The target was the DUF4806 domain-containing protein of Allacma fusca.

Target sequence: MEHRPNAIMDVDADDIDFELLPFNNENDLRIFAEKLASDKALRYKTVQRFESFGGRKLSLQVGAILSDLLTDELAKTFSWLGQRGNANFSQLRLQKPIYAAAKRTAKEAGVVTQIQVKEAIENWLRHARDRIEAKKKKR

Starting nanobody (VHH), numbered sequentially along the chain: DVQLQASGGGSVQAGGSLRLSCVASQNTSGVFYMGWYRQVPGSQRERVALIMASSAKSAGSVEGRFTISRDNAKNSIYLQMNNLKPEDSAVYYCRANGIKDYWGQGTQVTVSS

A model of the two together, with the target as the first chain:
Amino acid sequence: MEHRPNAIMDVDADDIDFELLPFNNENDLRIFAEKLASDKALRYKTVQRFESFGGRKLSLQVGAILSDLLTDELAKTFSWLGQRGNANFSQLRLQKPIYAAAKRTAKEAGVVTQIQVKEAIENWLRHARDRIEAKKKKR
Amino acid sequence: DVQLQASGGGSVQAGGSLRLSCVASQNTSGVFYMGWYRQVPGSQRERVALIMASSAKSAGSVEGRFTISRDNAKNSIYLQMNNLKPEDSAVYYCRANGIKDYWGQGTQVTVSS
Repeated sequence: MEHRPNAIMDVDADDIDFELLPFNNENDLRIFAEKLASDKALRYKTVQRFESFGGRKLSLQVGAILSDLLTDELAKTFSWLGQRGNANFSQLRLQKPIYAAAKRTAKEAGVVTQIQVKEAIENWLRHARDRIEAKKKKR
Repeated sequence: DVQLQASGGGSVQAGGSLRLSCVASQNTSGVFYMGWYRQVPGSQRERVALIMASSAKSAGSVEGRFTISRDNAKNSIYLQMNNLKPEDSAVYYCRANGIKDYWGQGTQVTVSS
């Protein structure tokens, strides 16, 4: 008798989507971002994950989210618009689920704005090299 | 829309090697992830290895012995299985998670002592 896939379904559903985080290459990050754009279930789980980091301040939550998604070695290759030969972070549209999570953490609609999220992302990307160097010194 | 064809199973003695292949009917370069799973009759299936475009991870139970790889030009993934043990005997399935979730029909691996 032929094996039916429904007996196999869902054993991995909640764990597998984040198994390979943090991403260390642009192509994997881009594929994840594209999947988020087309898959409502993944978007919901991702916003929940981002919200679970919480944050006393927006910049801390955004930093925790981004450190979960990508390594500092990959981050240093990005800028917001791809200036100076960098990859363009804004084209991934990851600011949307990050903003959604930050609004949920803040508990007050309007306290967190899209511009504030963009600025937190830009700042985190800008300092990737500094974080790499800080890790080397603490060892 | 995507059909997955698994092959390369067979019978080997313990300590031997096999290489499983999974060929997709269409381009898989944009697929979120692909992987290998195995199932013994009467047991839960388990993930053996997972791969995205370049990042890959094998399950702890087969770490160091099994390696997943991907050849986008051939729309294929592979599972190199070394130092096979009788407890590795199972039906091995490949999976692709893209727009939809696709499964291969499986290939039997039997390891005798």

All structures and binding outcomes reported here were computed rather than measured.

## Candidate 1: A56→P

A56→P in the binder's CDR2 produced looser predicted binding than the starting design. The alanine had only grazed target L20, and the proline made no stable contact. The pose shifted: despite some new contacts, binder F32 left target K35 and L42, and binder Y37 lost its hydrogen bond to target D12. Proline's constrained backbone may have changed how the binder was seated.

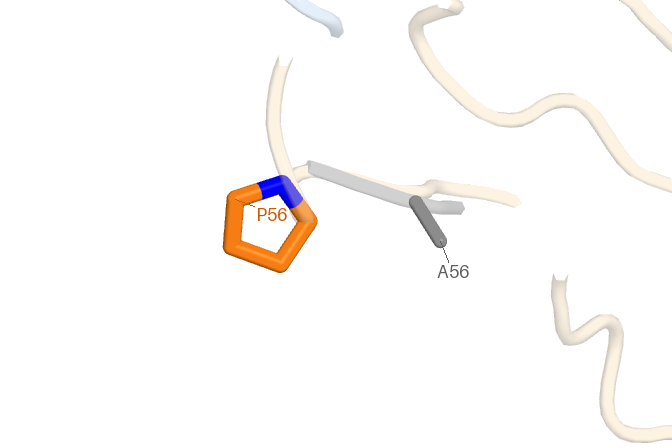
A56→P, with the old binder overlaid on the new pose, the old side chain gray and the new orange; target residues, blue in other close-ups, are too distant to appear. Dashes in these pictures mark polar contacts in a single prediction; the description keeps to bonds found in a majority of the models.

## Candidate 2: Y33→H/L50→K/S55→V

The predicted verdict on Y33→H/L50→K/S55→V was far worse than on the starting design. Binder Y33 had rested on target I16, L50 on target I16, E19 and L20, and S55 had hydrogen-bonded to target N25 and D28. No reliable pose emerged. Placing a charge against hydrophobic residues and removing a bonding hydroxyl were both plausible causes, but could not be separated.

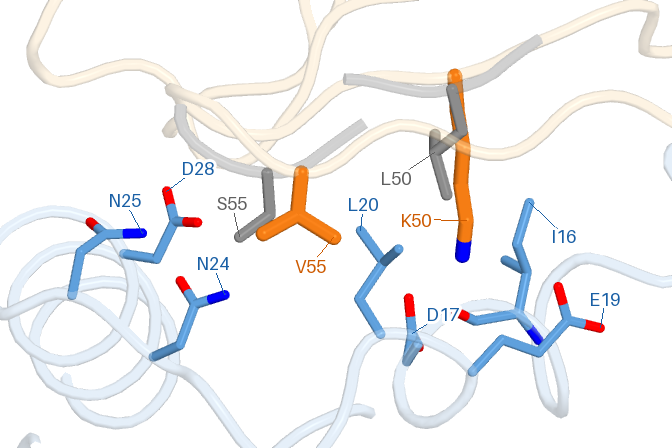
L50→K/S55→V with target I16, D17, E19, L20, N24, N25 and D28.

## Candidate 3: M52→F/A53→S

For M52→F/A53→S in CDR2, binding was expected to fall steeply. Binder M52 had fitted among target L20, F23, D28 and I31, while A53 lay against target N27 and bonded to D28 through its backbone. The mutant could not be placed with confidence. A rigid ring may not have fitted where flexible methionine did, although neither mutation was tested alone.

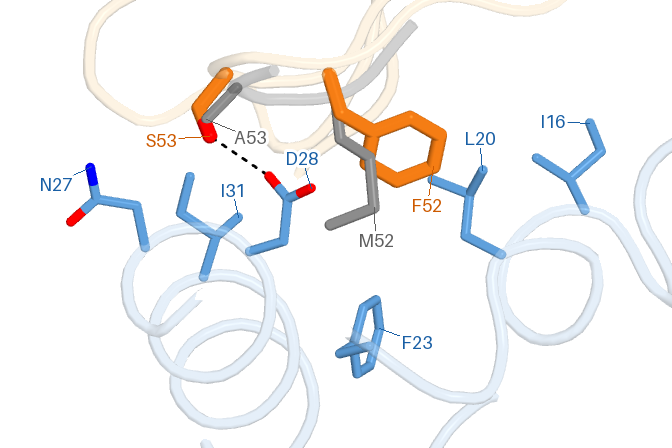
M52→F/A53→S with target I16, L20, F23, N27, D28 and I31.

## Candidate 4: Y33→W

With Y33→W in CDR1, the binder's predicted hold on the target tightened. Tryptophan preserved the tyrosine's packing against target I16 and added a hydrogen bond to target D17. Nearby contacts rearranged, with binder S55 reaching target N24 and binder M52 leaving target I31. The indole, a broad hydrophobic ring bearing an NH donor, appeared to suit this pairing of isoleucine and aspartate. This candidate became the best design so far.

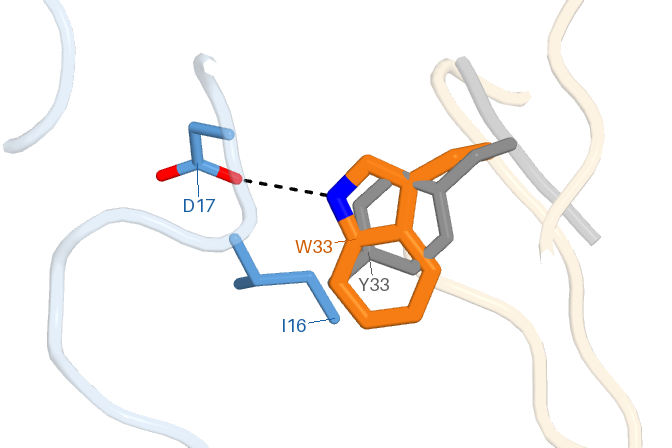
Y33→W with target I16 and D17.

## Candidate 5: R95→I

According to the model, R95→I in CDR3 probably impaired recognition of the target. The arginine had formed a salt bridge with target D12, whereas isoleucine found no lasting partner. Framework residue Y37 of the binder also lost its hydrogen bond and packing with D12, suggesting that the arginine helped hold this target loop in place. R95 was retained.

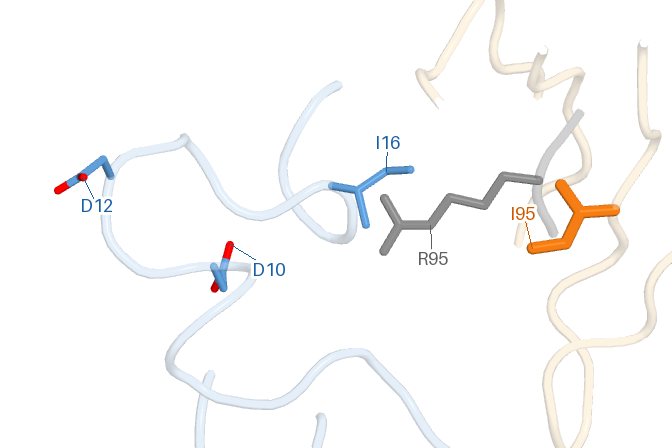
R95→I with target D10, D12 and I16.

## Candidate 6: F32→E/L50→P/N97→T

Compared with the best design so far, F32→E/L50→P/N97→T produced much looser predicted binding. Binder F32 had nestled against target D17, F32, K35 and L42, and binder L50 against target I16, E19 and L20; binder N97 had only brushed target K35. No dependable pose was found. Replacing the ring with an acid near target D17 and constraining the backbone with proline could each have contributed.

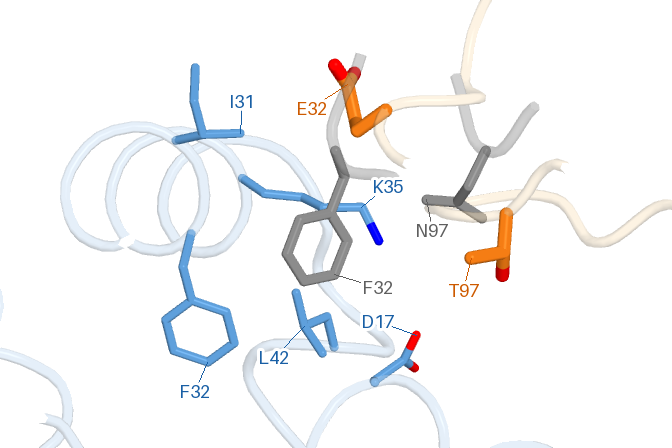
F32→E/N97→T with target D17, I31, F32, K35 and L42.

## Candidate 7: A53→S/G98→F/I99→D

In a word, the prediction for A53→S/G98→F/I99→D was better. Binder S53 kept the backbone bond to target D28, and its hydroxyl added hydrogen bonds to target N27 and D28. In CDR3, F98 preserved the glycine's backbone bond to target K35, and D99 made marginal contact with that lysine. The serine offered the clearest explanation, though its effect was not isolated, and its presence here pointed to M52→F as the likelier liability in candidate 3. All three mutations were carried forward.

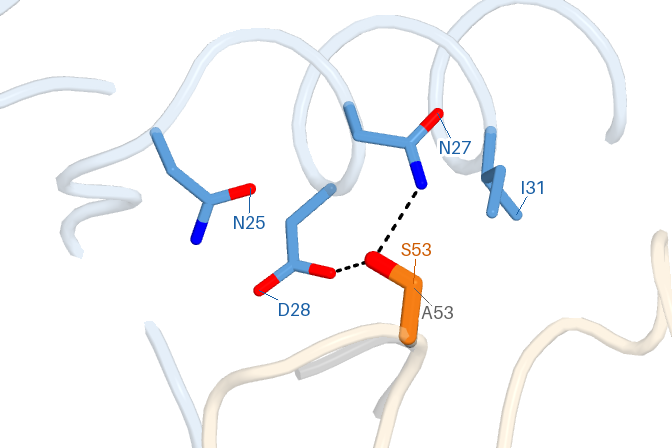
A53→S with target N25, N27, D28 and I31.

## Candidate 8: G30→M/L50→F/D101→G

For G30→M/L50→F/D101→G, the model expected a large fall in binding. Binder M30 gained packing against target I31 and E34, F50 kept the leucine's partners, and position 101 stayed out of contact. Binder R95 added a salt bridge to target D10, but side-chain hydrogen bonds from binder Y37 to target D12 and binder S53 to target D28 disappeared. Added bulk may have disturbed those bonds, although no single mutation could be blamed.

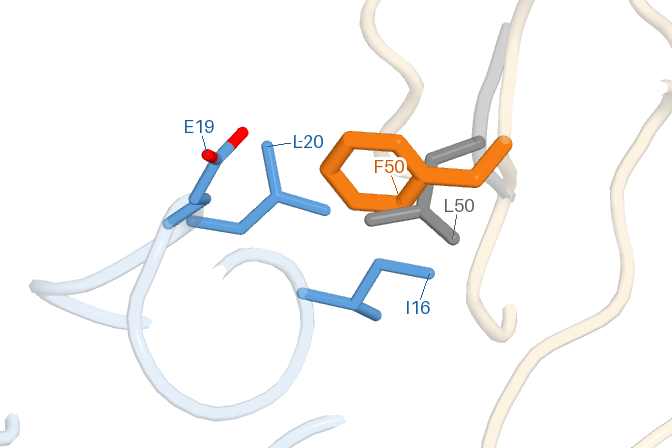
L50→F with target I16, E19 and L20.

## Candidate 9: T28→I/S54→G

With T28→I/S54→G, the modeled grip on the target tightened. Binder position 28, in CDR1, made no persistent contact before or after. In CDR2, G54 gave up the serine's hydrogen bond to target N25 but kept the backbone bond to target D28. The contacts did not explain the gain; glycine may have eased the turn of the loop. Both mutations entered the best design so far.

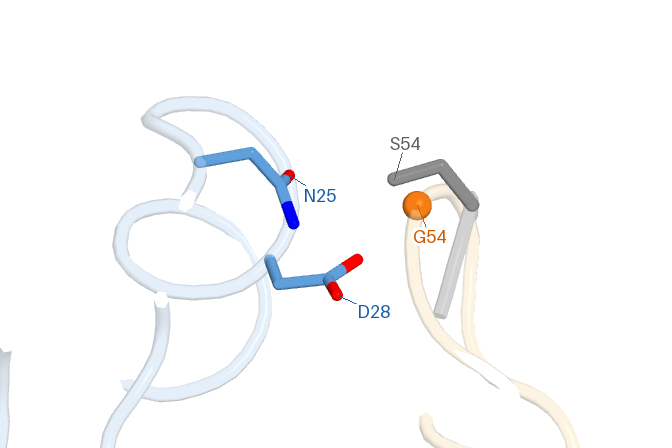
S54→G with target N25 and D28.

## Candidate 10: S55→D

S55→D in CDR2 was predicted to impair recognition of the target. The serine had leaned on target L20 and bonded to target D28 through both backbone and hydroxyl. Aspartate maintained none of these contacts, probably because it replaced a hydrogen-bond donor with a negative charge facing another carboxylate.

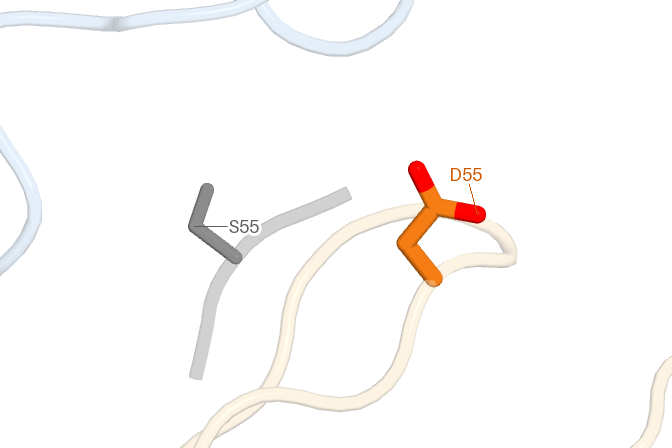
S55→D, with the old binder overlaid on the new pose and no target residue near enough to draw.

## Candidate 11: G30→V

G30→V in CDR1 produced predicted binding about equivalent to that of the best design so far. Glycine had only skimmed target I31, and valine formed no stable contact, consistent with a position at the rim of the interface. The mutation was not adopted.

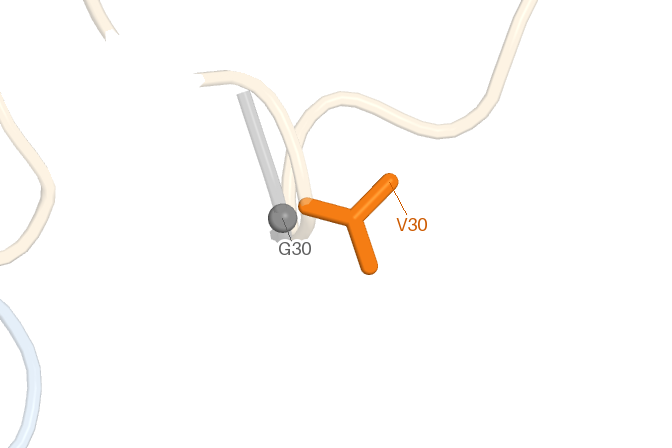
G30→V, with no target residue near enough to draw.

## Candidate 12: F32→K/L50→I

The computed verdict on F32→K/L50→I was far worse. Binder K32 formed a salt bridge with target D17 and still lay against target K35, but lost the ring's packing with target F32 and L42. Binder I50 touched the same residues as the leucine had. The new charge pair apparently could not replace the hydrophobic contact, although a cost from isoleucine's different branching was not excluded.

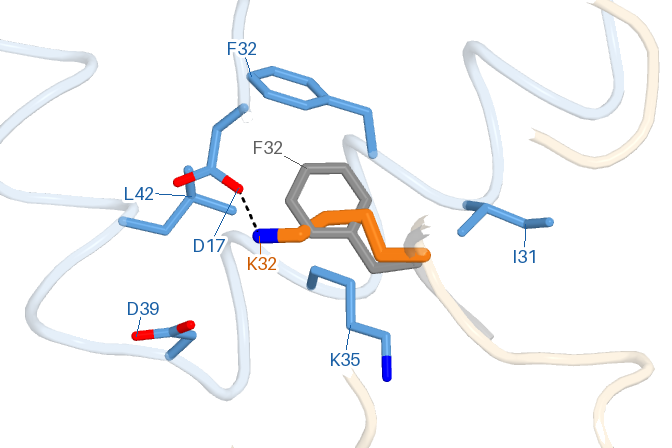
Binder F32→K with target D17, I31, F32, K35, D39 and L42.

## Candidate 13: G30→W/F98→Q

For G30→W/F98→Q, binding was expected to fall. Binder W30 found no steady partner despite its size, and Q98 kept the backbone bond to target K35. Neighboring binder N97 lost its hydrogen bond to that lysine. These small changes hinted at an adjustment of CDR3, but did not clearly account for the decline.

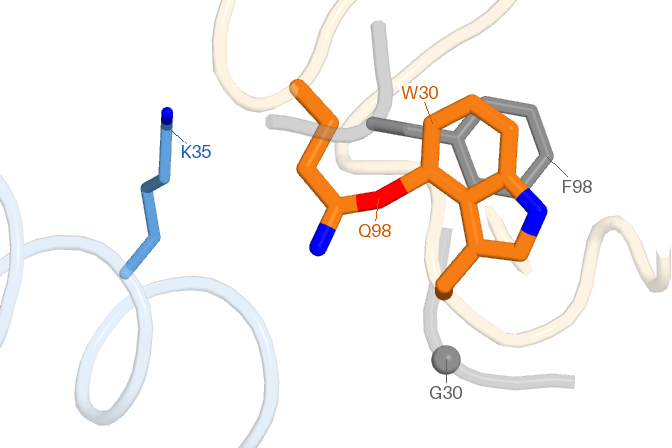
G30→W/F98→Q with target K35.

## Candidate 14: S53→R/G54→P/R95→H

With S53→R/G54→P/R95→H, the predicted hold loosened greatly, and no trustworthy pose remained. Binder S53 had bonded to target N27 and D28, binder G54 to target D28, and binder R95 to target D12. Arginine is far larger than serine, proline lacks a backbone NH, and histidine is short and mostly neutral, so the mutations probably disrupted both aspartate sites at once.

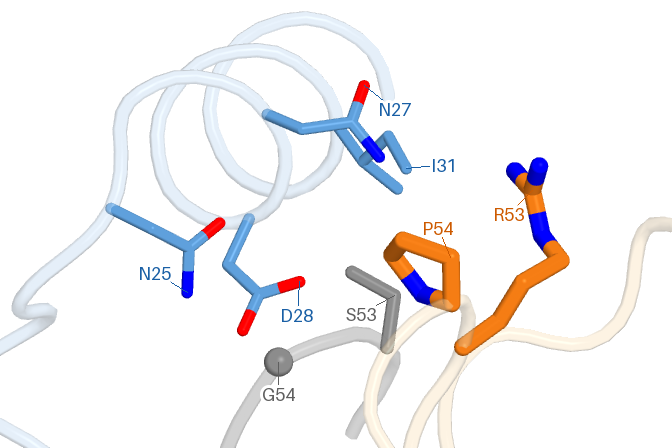
S53→R/G54→P with target N25, N27, D28 and I31.

## Candidate 15: A56→G

In the model, A56→G probably weakened recognition of the target. The alanine's slight contact with target L20 vanished, and binder G54 and S55 lost their backbone bonds to target D28. Since both flexible glycine and rigid proline fared worse here, alanine appeared to matter mainly by maintaining the shape of CDR2.

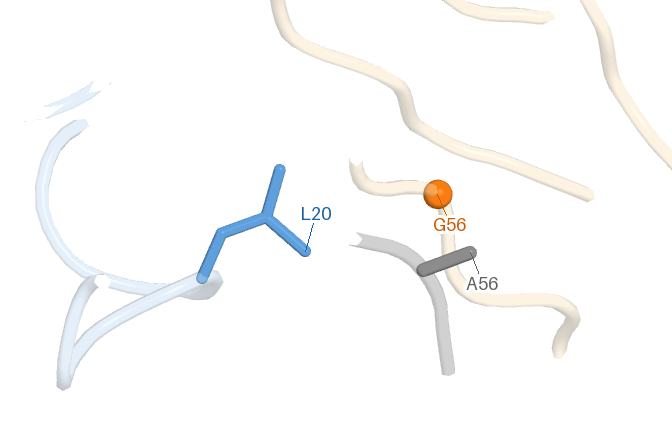
A56→G with target L20.

## Candidate 16: S55→K

Relative to the best design so far, S55→K produced looser predicted binding. Lysine kept the packing against target L20 and the backbone bond to target D28, and added hydrogen bonds to the backbone of target L20 and P22. However, the hydroxyl bond to D28 was gone. Every replacement tried at binder position 55 removed that hydroxyl, suggesting that a short, well-placed donor mattered more than a complementary charge.

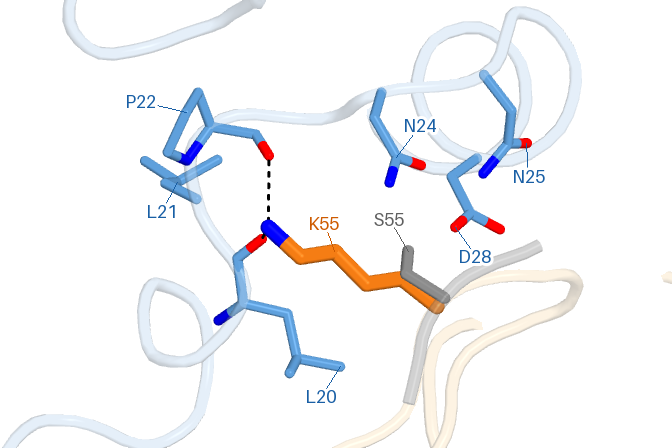
S55→K with target L20, L21, P22, N24, N25 and D28.

## Candidate 17: S29→N/N97→K/D99→S

In sum, the predicted effect of S29→N/N97→K/D99→S was roughly neutral. Binder positions 29 and 99 remained in glancing contact with target I31 and K35, respectively. Binder K97 lost the asparagine's hydrogen bond to target K35 and just reached target D39, while binder R47 gained packing against target E19. The lost bond was apparently either dispensable or compensated. These mutations were not carried forward.

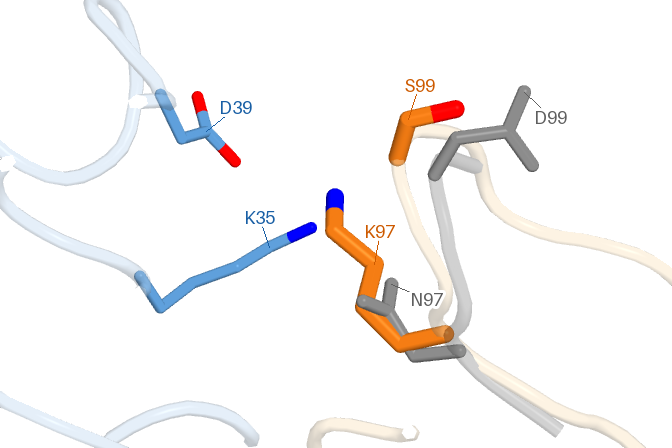
N97→K/D99→S with target K35 and D39.

## Candidate 18: W33→V/G54→L/D99→E

For W33→V/G54→L/D99→E, the model expected binding to drop sharply. Binder V33 still touched target I16 but could not hydrogen-bond to target D17. Binder L54 added packing against target N25, and E99 made no lasting contact. Elsewhere, binder R47 lost its salt bridge to target D12, and binder L50 left target L20. Removing the indole was a likely contributor, given candidate 4, though bulk at position 54 may also have strained CDR2.

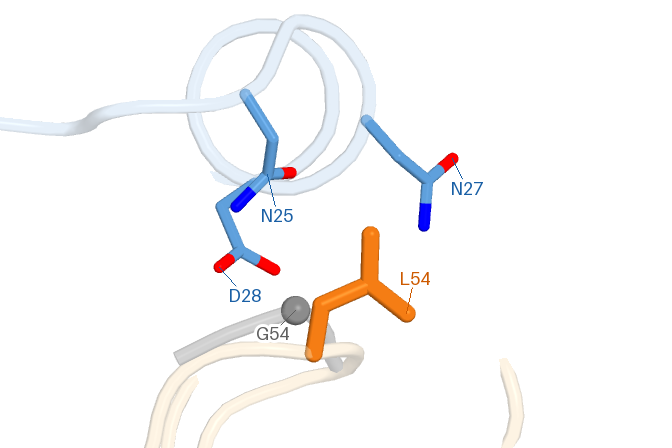
G54→L with target N25, N27 and D28.

## Final design

Candidate 9 was the best design overall, with far better predicted binding than the start and a confidently modeled interface. It carried T28→I/Y33→W/A53→S/S54→G/G98→F/I99→D.

Final sequence: DVQLQASGGGSVQAGGSLRLSCVASQNISGVFWMGWYRQVPGSQRERVALIMSGSAKSAGSVEGRFTISRDNAKNSIYLQMNNLKPEDSAVYYCRANFDKDYWGQGTQVTVSS

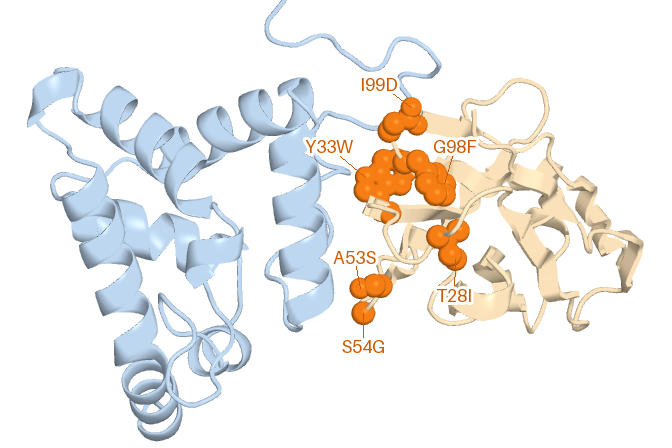
The final complex, with the target pale blue, the binder pale orange and the side chains that differ from the start as orange spheres.

## What the predictions favored

The predictions favored hydrophobic packing flanked by donors and positive charges directed at the target's acidic residues. In CDR1, this meant phenylalanine at position 32, against target F32, K35 and L42, and tryptophan at 33, spanning target I16 and D17. Binder L50 and M52 supplied nonaromatic hydrophobic side chains for the patch formed by target I16, L20 and F23.

Target D28 was best served by a compact CDR2, with serines at 53 and 55, glycine at 54 and alanine at 56. Target D12 paired with binder R47, R95 and Y37, and target E19 with binder R47 and K57. Binder F98 engaged target K35 through its backbone, but the individual value of binder I28, F98 and D99 remained unresolved.

The predictions disfavored either charge at binder position 55, proline or glycine at 56, and loss of arginine at 95. Combinations that put a charge at 32, shrank 33, replaced L50 or M52, or placed proline or leucine at 54 fared much worse, although blame could not be assigned individually. New contacts generally did not make up for disturbing these central ones.